# Side-chain replacements in an antibody Fv directed at a DUF6894 protein

The site on this DUF6894 domain-containing protein from Bradyrhizobium sp. posed a mixed chemical problem. A loop crowded with carboxylates lay beside a helical surface of methionines and polar residues, so the antibody Fv had to accommodate both charged and hydrophobic groups. Every structure and binding outcome described here was computed, and none came from an experiment.

Target sequence: MPRYFFNVYHDRALIDDEGEELPDKHTAWKEATMTTGQMLQSMDGSFLPGTEWRLEVTDEFANPLYVIHVIAEKPR

Starting design: VH: EVQLQESGPGLVKPSETLSLTCTVSGFSVSSYLMSWVRQPPGKGLEWLGVMRRSGEVEYNSVFKSRLTISKDNSKNQVSLKLSSVTAADTAVYYCARVNSLRRAIDYWGQGTLVTVSS VL: DIVLTQSPDSLAVSLGERATINCRASESLLKNYLIYLHWFQQKPGQPPKLLIYRASNRESGIPDRFSGSGSRTDFTLTISSLQAEDVAVYYCHQSRSVPWTFGGGTKVEIK

The predicted pose of the binder on its target:
């Protein structure tokens, strides 16, 4: 089974040193979107407008497979 | 199919070393975090430790001086040794697989009862 | 060490009725924006089985009558319509900090 890594970048990097064996990249994408939702919910207002948050899914060779960008803006 | 099977002596004398082996199939012990958990008869669950993919182990400090968790990747096995046992160490011992991303135990072995008695 | 306190110790629920089990943690189970509280079911003579991971996510193959909720220190497992096969002991478990710990368990019986 392929191994996928889930790295999060916001105010600092949260690097996934372990990774997880998943059947395919579509399963990895599903895991990434679920994790993104839970992390955003748990930030409880600490994700300020004018900043960005990024989750990157890589394979075991660090090739990027998916990137989720979350960008908050304060309109003029 | 993911399977974990604990094996070892069911009876251990006080002051001796309890030694168990967990043989797994359907996955590689080199690819997952592995944990040991025990359950005294009629009681709750007690975490013993978790082994990272690297082989580094985080032990429950209550047992740290007596407890060794190790693995053999070529045999697809994880082992537990608990020295200087007493009757308080009588329990069902479970080997468990841990999903690292979720930090959740997703598969358990059937467990093996170890009785400490003279 | 993080202490998990479950309540009640046991409960009896009529078939088809709702069962509610509470777990309170002595410290927040939040780390790096994720909550590391899990729920297990254990039937007599069997190993525990994972039901819910990270407070609210149902494990694959778990019926949708099982749901989890809560935040940081206060958590709930709900069985929306109790079935006969749900008679078991239920444990909450935290993996936020070493040593990992379990709640004392809640025995669910049919009334």
């Amino acid at each position: 089974m392929p191994r996928y890594f889930f790295n999060v970048y916001h105010d600092r990097a949260l690097i996934d040193d372990e990774g997880e064996e998943l059947p395919d990249k579509h399963t990895a994408w599903k895991e990434a979107t679920m994790t993104t939702g839970q992390m955003l919910q748990s930030m409880d207002g600490s994700f300020l407008p004018g900043t960005e948050w990024r989750l990157e899914v890589t394979d075991e060779f660090a090739n990027p497979l998916y990137v989720i960008h979350v960008i908050a803006e304060k309109p003029r | 199919e993911v399977q974990l099977q604990e094996s070892g002596p069911g009876l251990v004398k006080p002051s001796e070393t309890l030694s168990l082996t967990c043989t797994v199939s359907g996955f590689s012990v080199s690819s997952y975090l592995m944990s040991w958990v025990r359950q005294p008869p009629g009681k709750g669950l007690e975490w013993l430790g978790v082994m990272r993919r690297s082989g580094e182990v985080e032990y429950n400090s209550v047992f740290k001086s007596r407890l060794t968790i190790s693995k053999d990747n070529s045999k697809n096995q994880v082992s537990l040794k608990l020295s200087s046992v007493t009757a308080a160490d009588t329990a069902v011992y479970y080997c468990a697989r841990v999903n690292s991303l979720r930090r959740a135990i997703d598969y358990w072995g059937q467990g093996t009862l170890v009785t400490v008695s003279s | 060490d993080i202490v998990l306190t479950q309540s009640p110790d046991s409960l009896a629920v009529s078939l088809g009725e709702r069962a509610t089990i509470n777990c309170r943690a002595s410290e927040s189970l939040l780390k790096n924006y994720l909550i590391y509280l899990h729920w297990f079911q254990q039937k007599p003579g069997q190993p525990p089985k994972l039901l819910i991971y990270r407070a609210s996510n149902r494990e694959s193959g778990i019926p949708d009558r099982f749901s989890g909720s809560g935040s940081r220190t206060d958590f709930t497992l709900t069985i929306s319509s109790l079935q006969a096969e749900d008679v078991a002991v239920y444990y909450c478990h935290q993996s936020r900090s070493v040593p990992w710990t379990f709640g004392g368990g809640t025995k669910v019986e049919i009334k």

Numbering runs sequentially along each chain, without an antibody scheme. Each variant was made from and compared with the reference, the best design up to that point.

(1) Light-chain L29V gave a tighter predicted hold on the target and became the reference. Neither side chain made steady target contact from this CDR-L1 position, so the smaller valine may have acted by resettling the loop. Light-chain Ile35 gained packing and a backbone hydrogen bond with target Gln38, and heavy-chain Arg52 paired with target Glu18, while light-chain Arg54 lost its side-chain bonds.

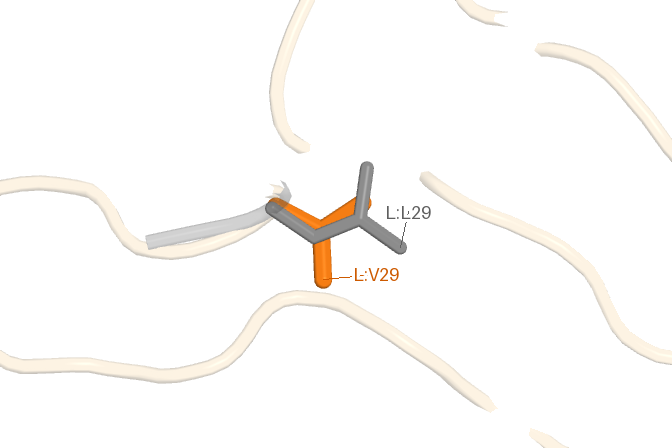
Light-chain L29V, with the old side chain gray and the new one orange; target residues, blue in other close-ups, are too distant to appear. Dashes in these pictures mark polar contacts in a single prediction; the description keeps to bonds found in a majority of the models.

(2) The heavy-chain S31D + light-chain R54M variant was predicted to bind far less tightly than the reference. The aspartate replaced a hydrogen bond to target Glu21 with a close approach of negative charges, a plausible penalty. The methionine kept the backbone bond to target Gln38 and packed against it, but the loss of positive charge could also have mattered.

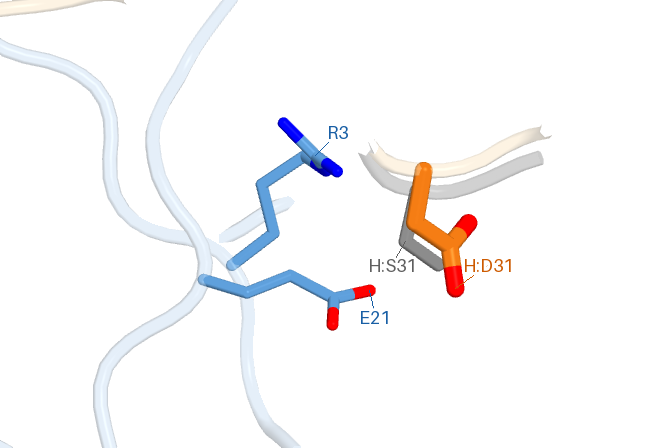
Heavy-chain S31D with target Arg3 and Glu21.

(3) Set against the reference, heavy-chain L33H was modelled as an equivalent binder and was not retained. Leucine had rested against target Glu18, which histidine only grazed. In CDR-H3, heavy-chain Ser100 lost hydrogen bonds to the acidic loop while heavy-chain Leu101 gained a backbone bond, perhaps in compensation.

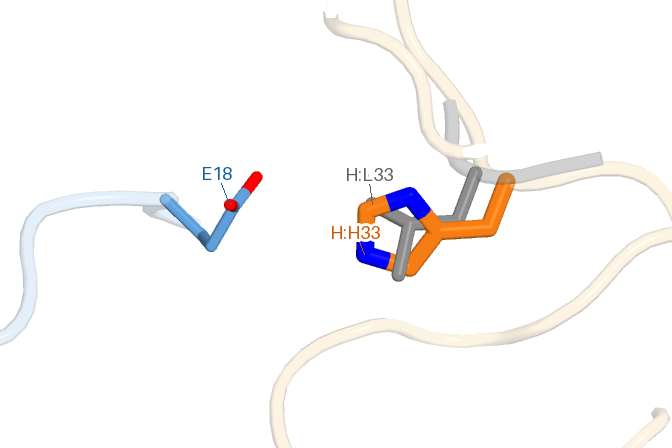
Heavy-chain L33H with target Glu18.

(4) Applied to the reference, heavy-chain R52D + light-chain Y33H disfavored predicted binding. The aspartate forfeited the salt bridge to target Glu18. The histidine still met target Met39 and Met43 and kept the backbone bond to Ser42, but no longer packed against that serine. Either loss could have contributed.

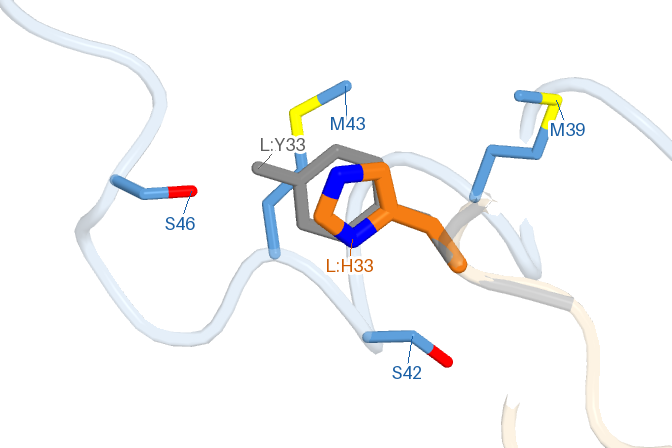
Light-chain Y33H with target Met39, Ser42, Met43 and Ser46.

(5) Heavy-chain S100K + R102Y made the computed hold far looser. The lysine reached target Asp16 but gave up the serine's side-chain hydrogen bonds to Gly19 and Glu20. The tyrosine found no steady partner where arginine had paired with target Glu31. The new salt bridge apparently could not offset these losses.

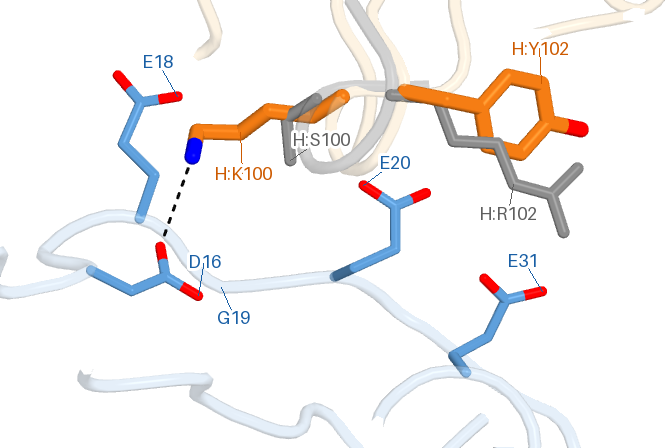
Heavy-chain S100K + R102Y with target Asp16, Glu18, Gly19, Glu20 and Glu31.

(6) The heavy-chain N99R + L101R variant was predicted to bind more tightly and became the reference. Heavy-chain Arg99 turned a hydrogen bond with target Glu20 into a salt bridge and reached the Glu21 backbone. Where leucine had simply packed against target Phe6 and Glu31, heavy-chain Arg101 kept the Phe6 contact, formed salt bridges to Asp16 and Glu31, and hydrogen-bonded to Glu20 and Thr35. Arginine probably suited this acidic patch because its long stem could pack while its charged tip met the carboxylates, although the two replacements were not separated.

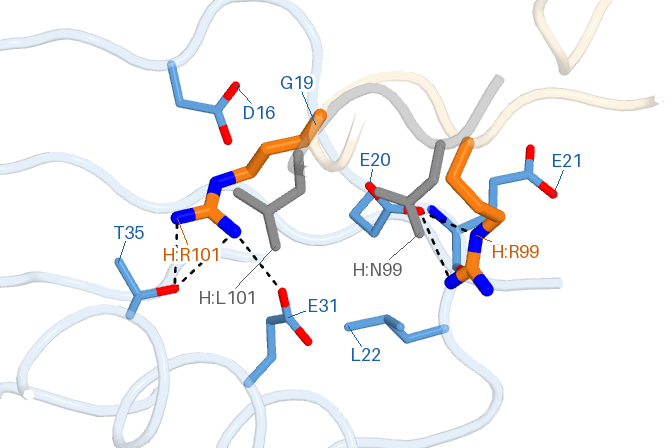
Heavy-chain N99R + L101R with target residues including Asp16, Glu20, Glu21, Glu31 and Thr35.

(7) Against the new reference, heavy-chain R53Y + light-chain N32L was a far weaker predicted binder. The arginine had lain against target Arg3, despite their like charges, and hydrogen-bonded to the Glu18 backbone, while the asparagine had touched target Leu14. The variant could not be placed reliably on the target, leaving no new contacts to interpret.

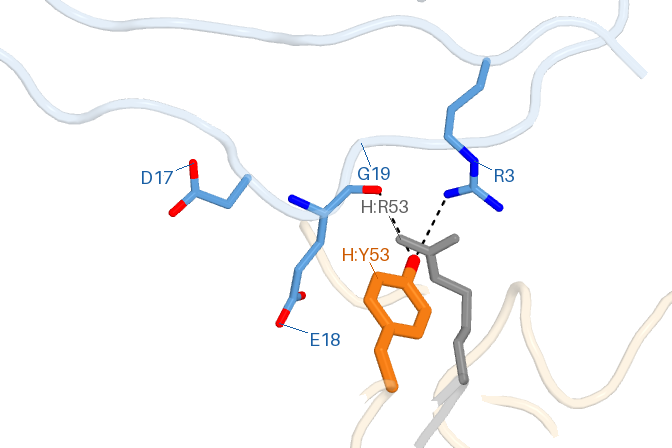
Heavy-chain R53Y with target Arg3, Asp17, Glu18 and Gly19.

(8) Heavy-chain S100R + light-chain Y53F was neutral for predicted binding and was set aside. The arginine added salt bridges to target Asp16 and Glu18, and the phenylalanine traded a hydrogen bond with target Glu31 for packing against Met34. CDR-H1 meanwhile lost contacts with target Arg3 and Glu21, which may have cancelled the gains.

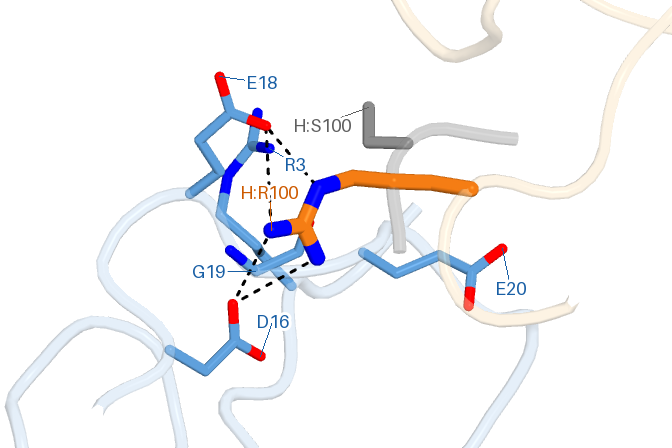
Heavy-chain S100R with target Arg3, Asp16, Glu18, Gly19 and Glu20.

(9) Light-chain K31D + V98T left the modelled hold neither tighter nor looser, and the reference stood. Neither position engaged the target steadily before or after, which probably explained why even a charge reversal was tolerated.

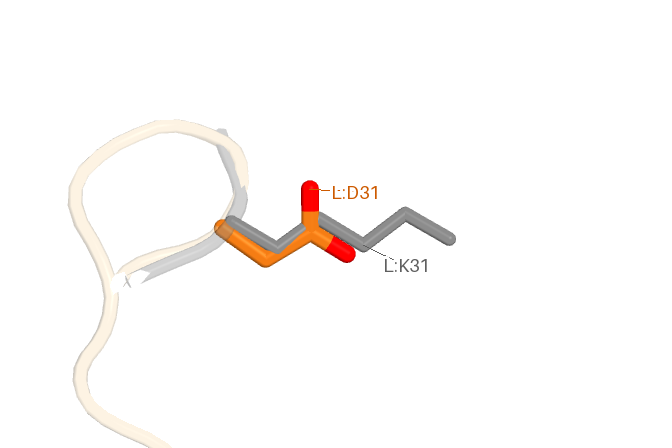
Light-chain K31D, with no target residue near enough to draw.

(10) The heavy-chain R53H + light-chain L34N variant was expected to bind far less tightly. It removed both the arginine that met target Arg3 and Glu18 and the leucine that covered target Gln38 and Met39. No dependable bound arrangement emerged, so the cause remained unresolved.

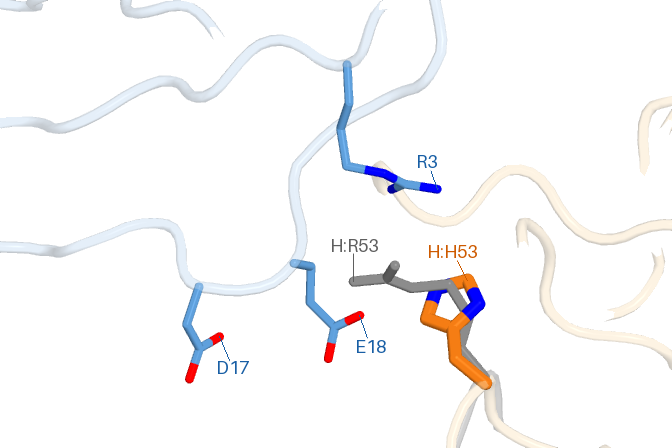
Heavy-chain R53H, laid onto the reference pose, with target Arg3, Asp17 and Glu18.

(11) Compared with the reference, light-chain I35T was a far weaker computed binder. Isoleucine had packed against target Gln38 and bonded to it through the backbone, whereas threonine merely brushed target Ser42. Contacts in the heavy chain also shifted. The smaller, polar side chain seemed unable to seat CDR-L1 against the helix.

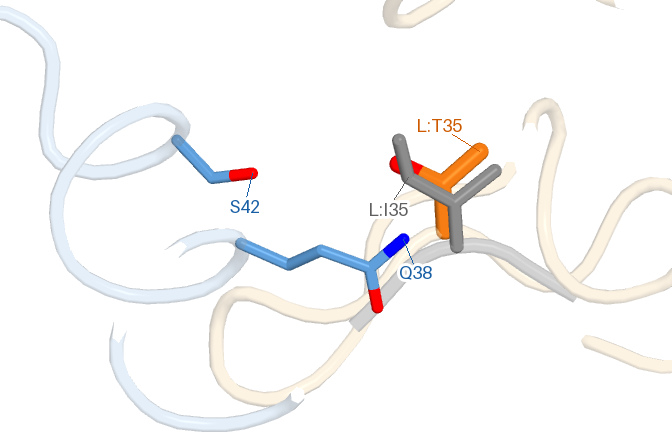
Light-chain I35T with target Gln38 and Ser42.

(12) Light-chain L30N + Y33T strongly disfavored predicted binding. The asparagine lost the leucine's contact with target Ser42. The threonine retained target Met39 and the backbone bond to Ser42, but not the ring's packing against Ser42 and Met43. Together, the losses suggested that this surface needed bulky, nonpolar cover.

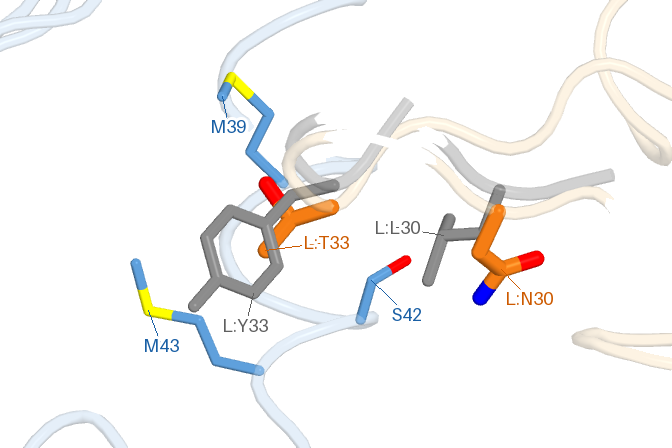
Light-chain L30N + Y33T with target Met39, Ser42 and Met43.

(13) Light-chain I35L loosened the predicted hold. Leucine preserved the backbone bond to target Gln38 but not the packing, and heavy-chain Arg101 lost its salt bridge to target Glu31. Since leucine and isoleucine are isomers, shape appeared to matter in this setting.

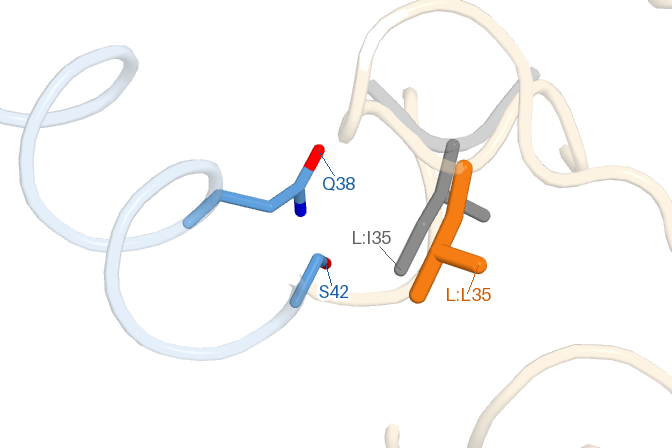
Light-chain I35L with target Gln38 and Ser42.

(14) The heavy-chain R52Y + light-chain I35L variant was predicted to bind about as tightly as the reference and was not kept. The tyrosine made no steady contact, but the arginine had by now only skimmed target Glu18. This time the leucine did pack against target Gln38, supporting the importance of that contact. How the tyrosine might have enabled this was unclear.

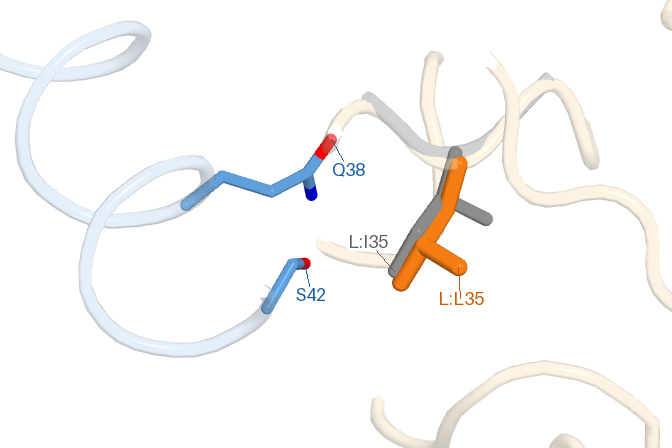
Light-chain I35L in the paired variant, with target Gln38 and Ser42.

(15) Heavy-chain Y32S + L33H was a stronger predicted binder and became the reference. The serine gave up the tyrosine's hydrogen bond and packing with target Glu21, and the histidine scarcely reached target Glu18, so direct contacts did not explain the gain. Heavy-chain Ser100, however, acquired hydrogen bonds to target Arg3, Gly19 and Glu20, suggesting that CDR-H3 sat better on the acidic loop. L33H alone had been neutral, but in an earlier reference.

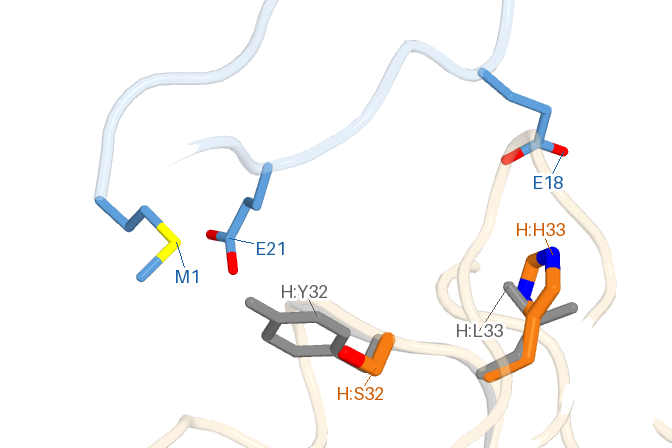
Heavy-chain Y32S + L33H with target Met1, Glu18 and Glu21.

(16) Applied to this reference, heavy-chain S100D + light-chain Y53R strongly disfavored modelled binding. Both new residues formed salt bridges, the aspartate to target Arg3 and the arginine to target Glu31. Yet CDR-H3 lost its hydrogen bond to target Gly19 and its backbone bonds to Glu20. A carboxylate placed among the target's acids may have displaced the loop, although the arginine could have shared responsibility.

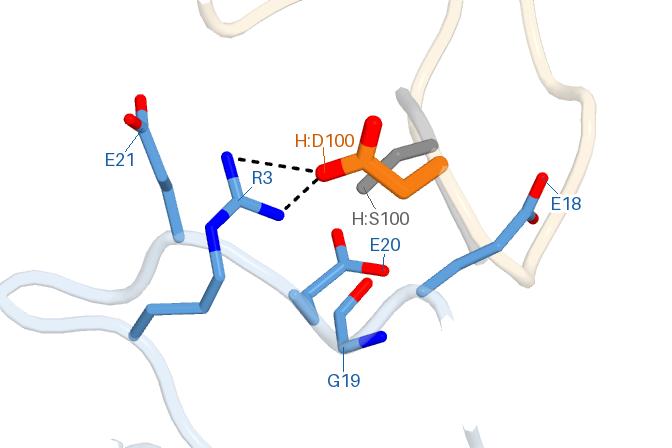
Heavy-chain S100D with target Arg3, Glu18, Gly19, Glu20 and Glu21.

(17) Heavy-chain R52K + R99Q left the expected hold about the same and was not adopted. The lysine, like the arginine before it, had no steady partner. The glutamine lost the salt bridge to target Glu20 and the bond to the Glu21 backbone, while heavy-chain His33 gained a hydrogen bond to target Glu18. That salt bridge was seemingly dispensable or compensated.

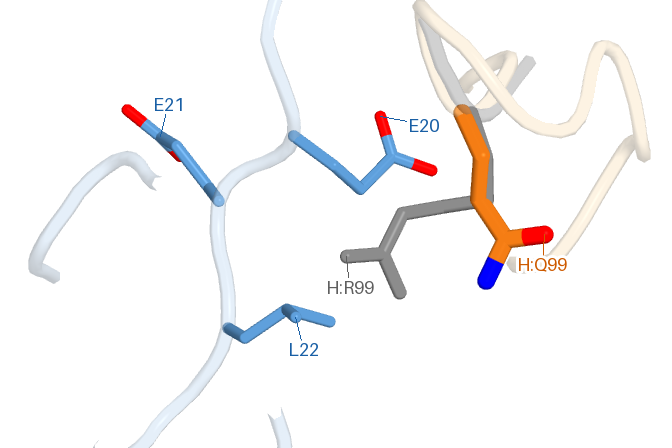
Heavy-chain R99Q with target Glu20, Glu21 and Leu22.

(18) The heavy-chain S100N + R101T variant was predicted to bind less tightly. Of the serine's hydrogen bonds, asparagine kept only that to target Gly19. The threonine met target Glu18 and Glu20 but lost the salt bridges to Asp16 and Glu31 and the contacts with Phe6 and Thr35, probably because it was short and uncharged.

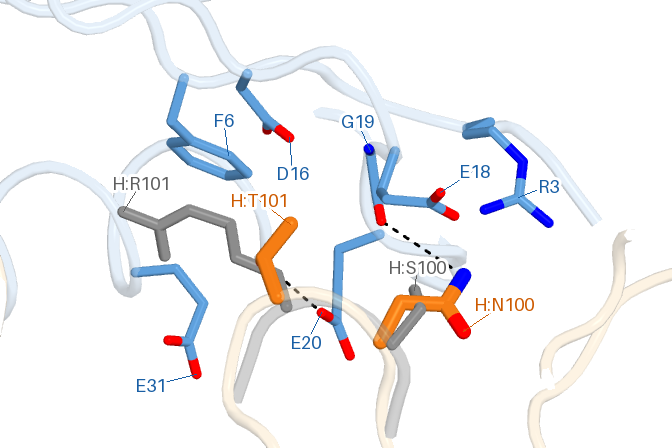
Heavy-chain S100N + R101T with target residues including Arg3, Phe6, Asp16, Glu20 and Glu31.

The best design overall was variant 15, carrying light-chain L29V and heavy-chain Y32S + L33H + N99R + L101R. It was predicted to bind far better than the starting design, and its interface was modelled with confidence.

Final design: VH: EVQLQESGPGLVKPSETLSLTCTVSGFSVSSSHMSWVRQPPGKGLEWLGVMRRSGEVEYNSVFKSRLTISKDNSKNQVSLKLSSVTAADTAVYYCARVRSRRRAIDYWGQGTLVTVSS VL: DIVLTQSPDSLAVSLGERATINCRASESVLKNYLIYLHWFQQKPGQPPKLLIYRASNRESGIPDRFSGSGSRTDFTLTISSLQAEDVAVYYCHQSRSVPWTFGGGTKVEIK

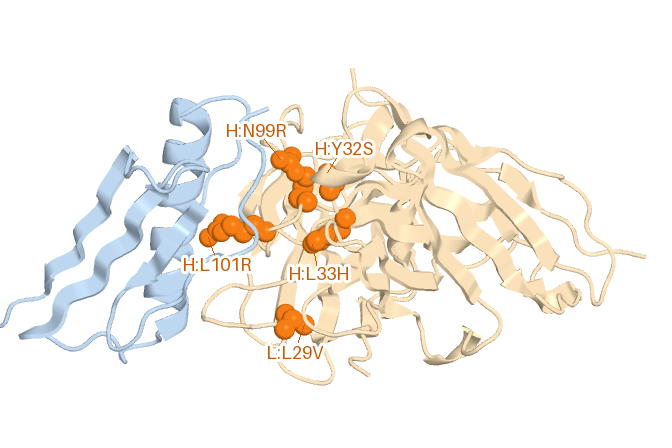
The final complex, with the target pale blue, the binder pale orange and side chains that differ from the start as orange spheres.

At the target's acidic loop and Glu31, the predictions favored a positively charged CDR-H3 with its backbone bonded to target Glu20. Heavy-chain Arg101 and Arg102 supplied salt bridges, Ser100 beside them supplied hydrogen bonds, and heavy-chain Arg53 met target Arg3 and Glu18. Charge alone was insufficient, since paired variants that added arginine at heavy-chain 100 or removed it at 99 changed little. Along the helix, the predictions favored nonpolar bulk from light-chain Leu30, Tyr33, Leu34 and Ile35, with Val29 apparently helping indirectly. Heavy-chain Ser32 with His33 also seemed to help indirectly.

The predictions argued against acids at heavy-chain 31 and 100, loss of the arginines at heavy-chain 53, 101 and 102, and small polar residues on the packing face of CDR-L1. Most of these cautions rested on paired replacements. The clearest isolated evidence was at light-chain 35, where the favored side chain was hydrophobic and stayed packed against target Gln38.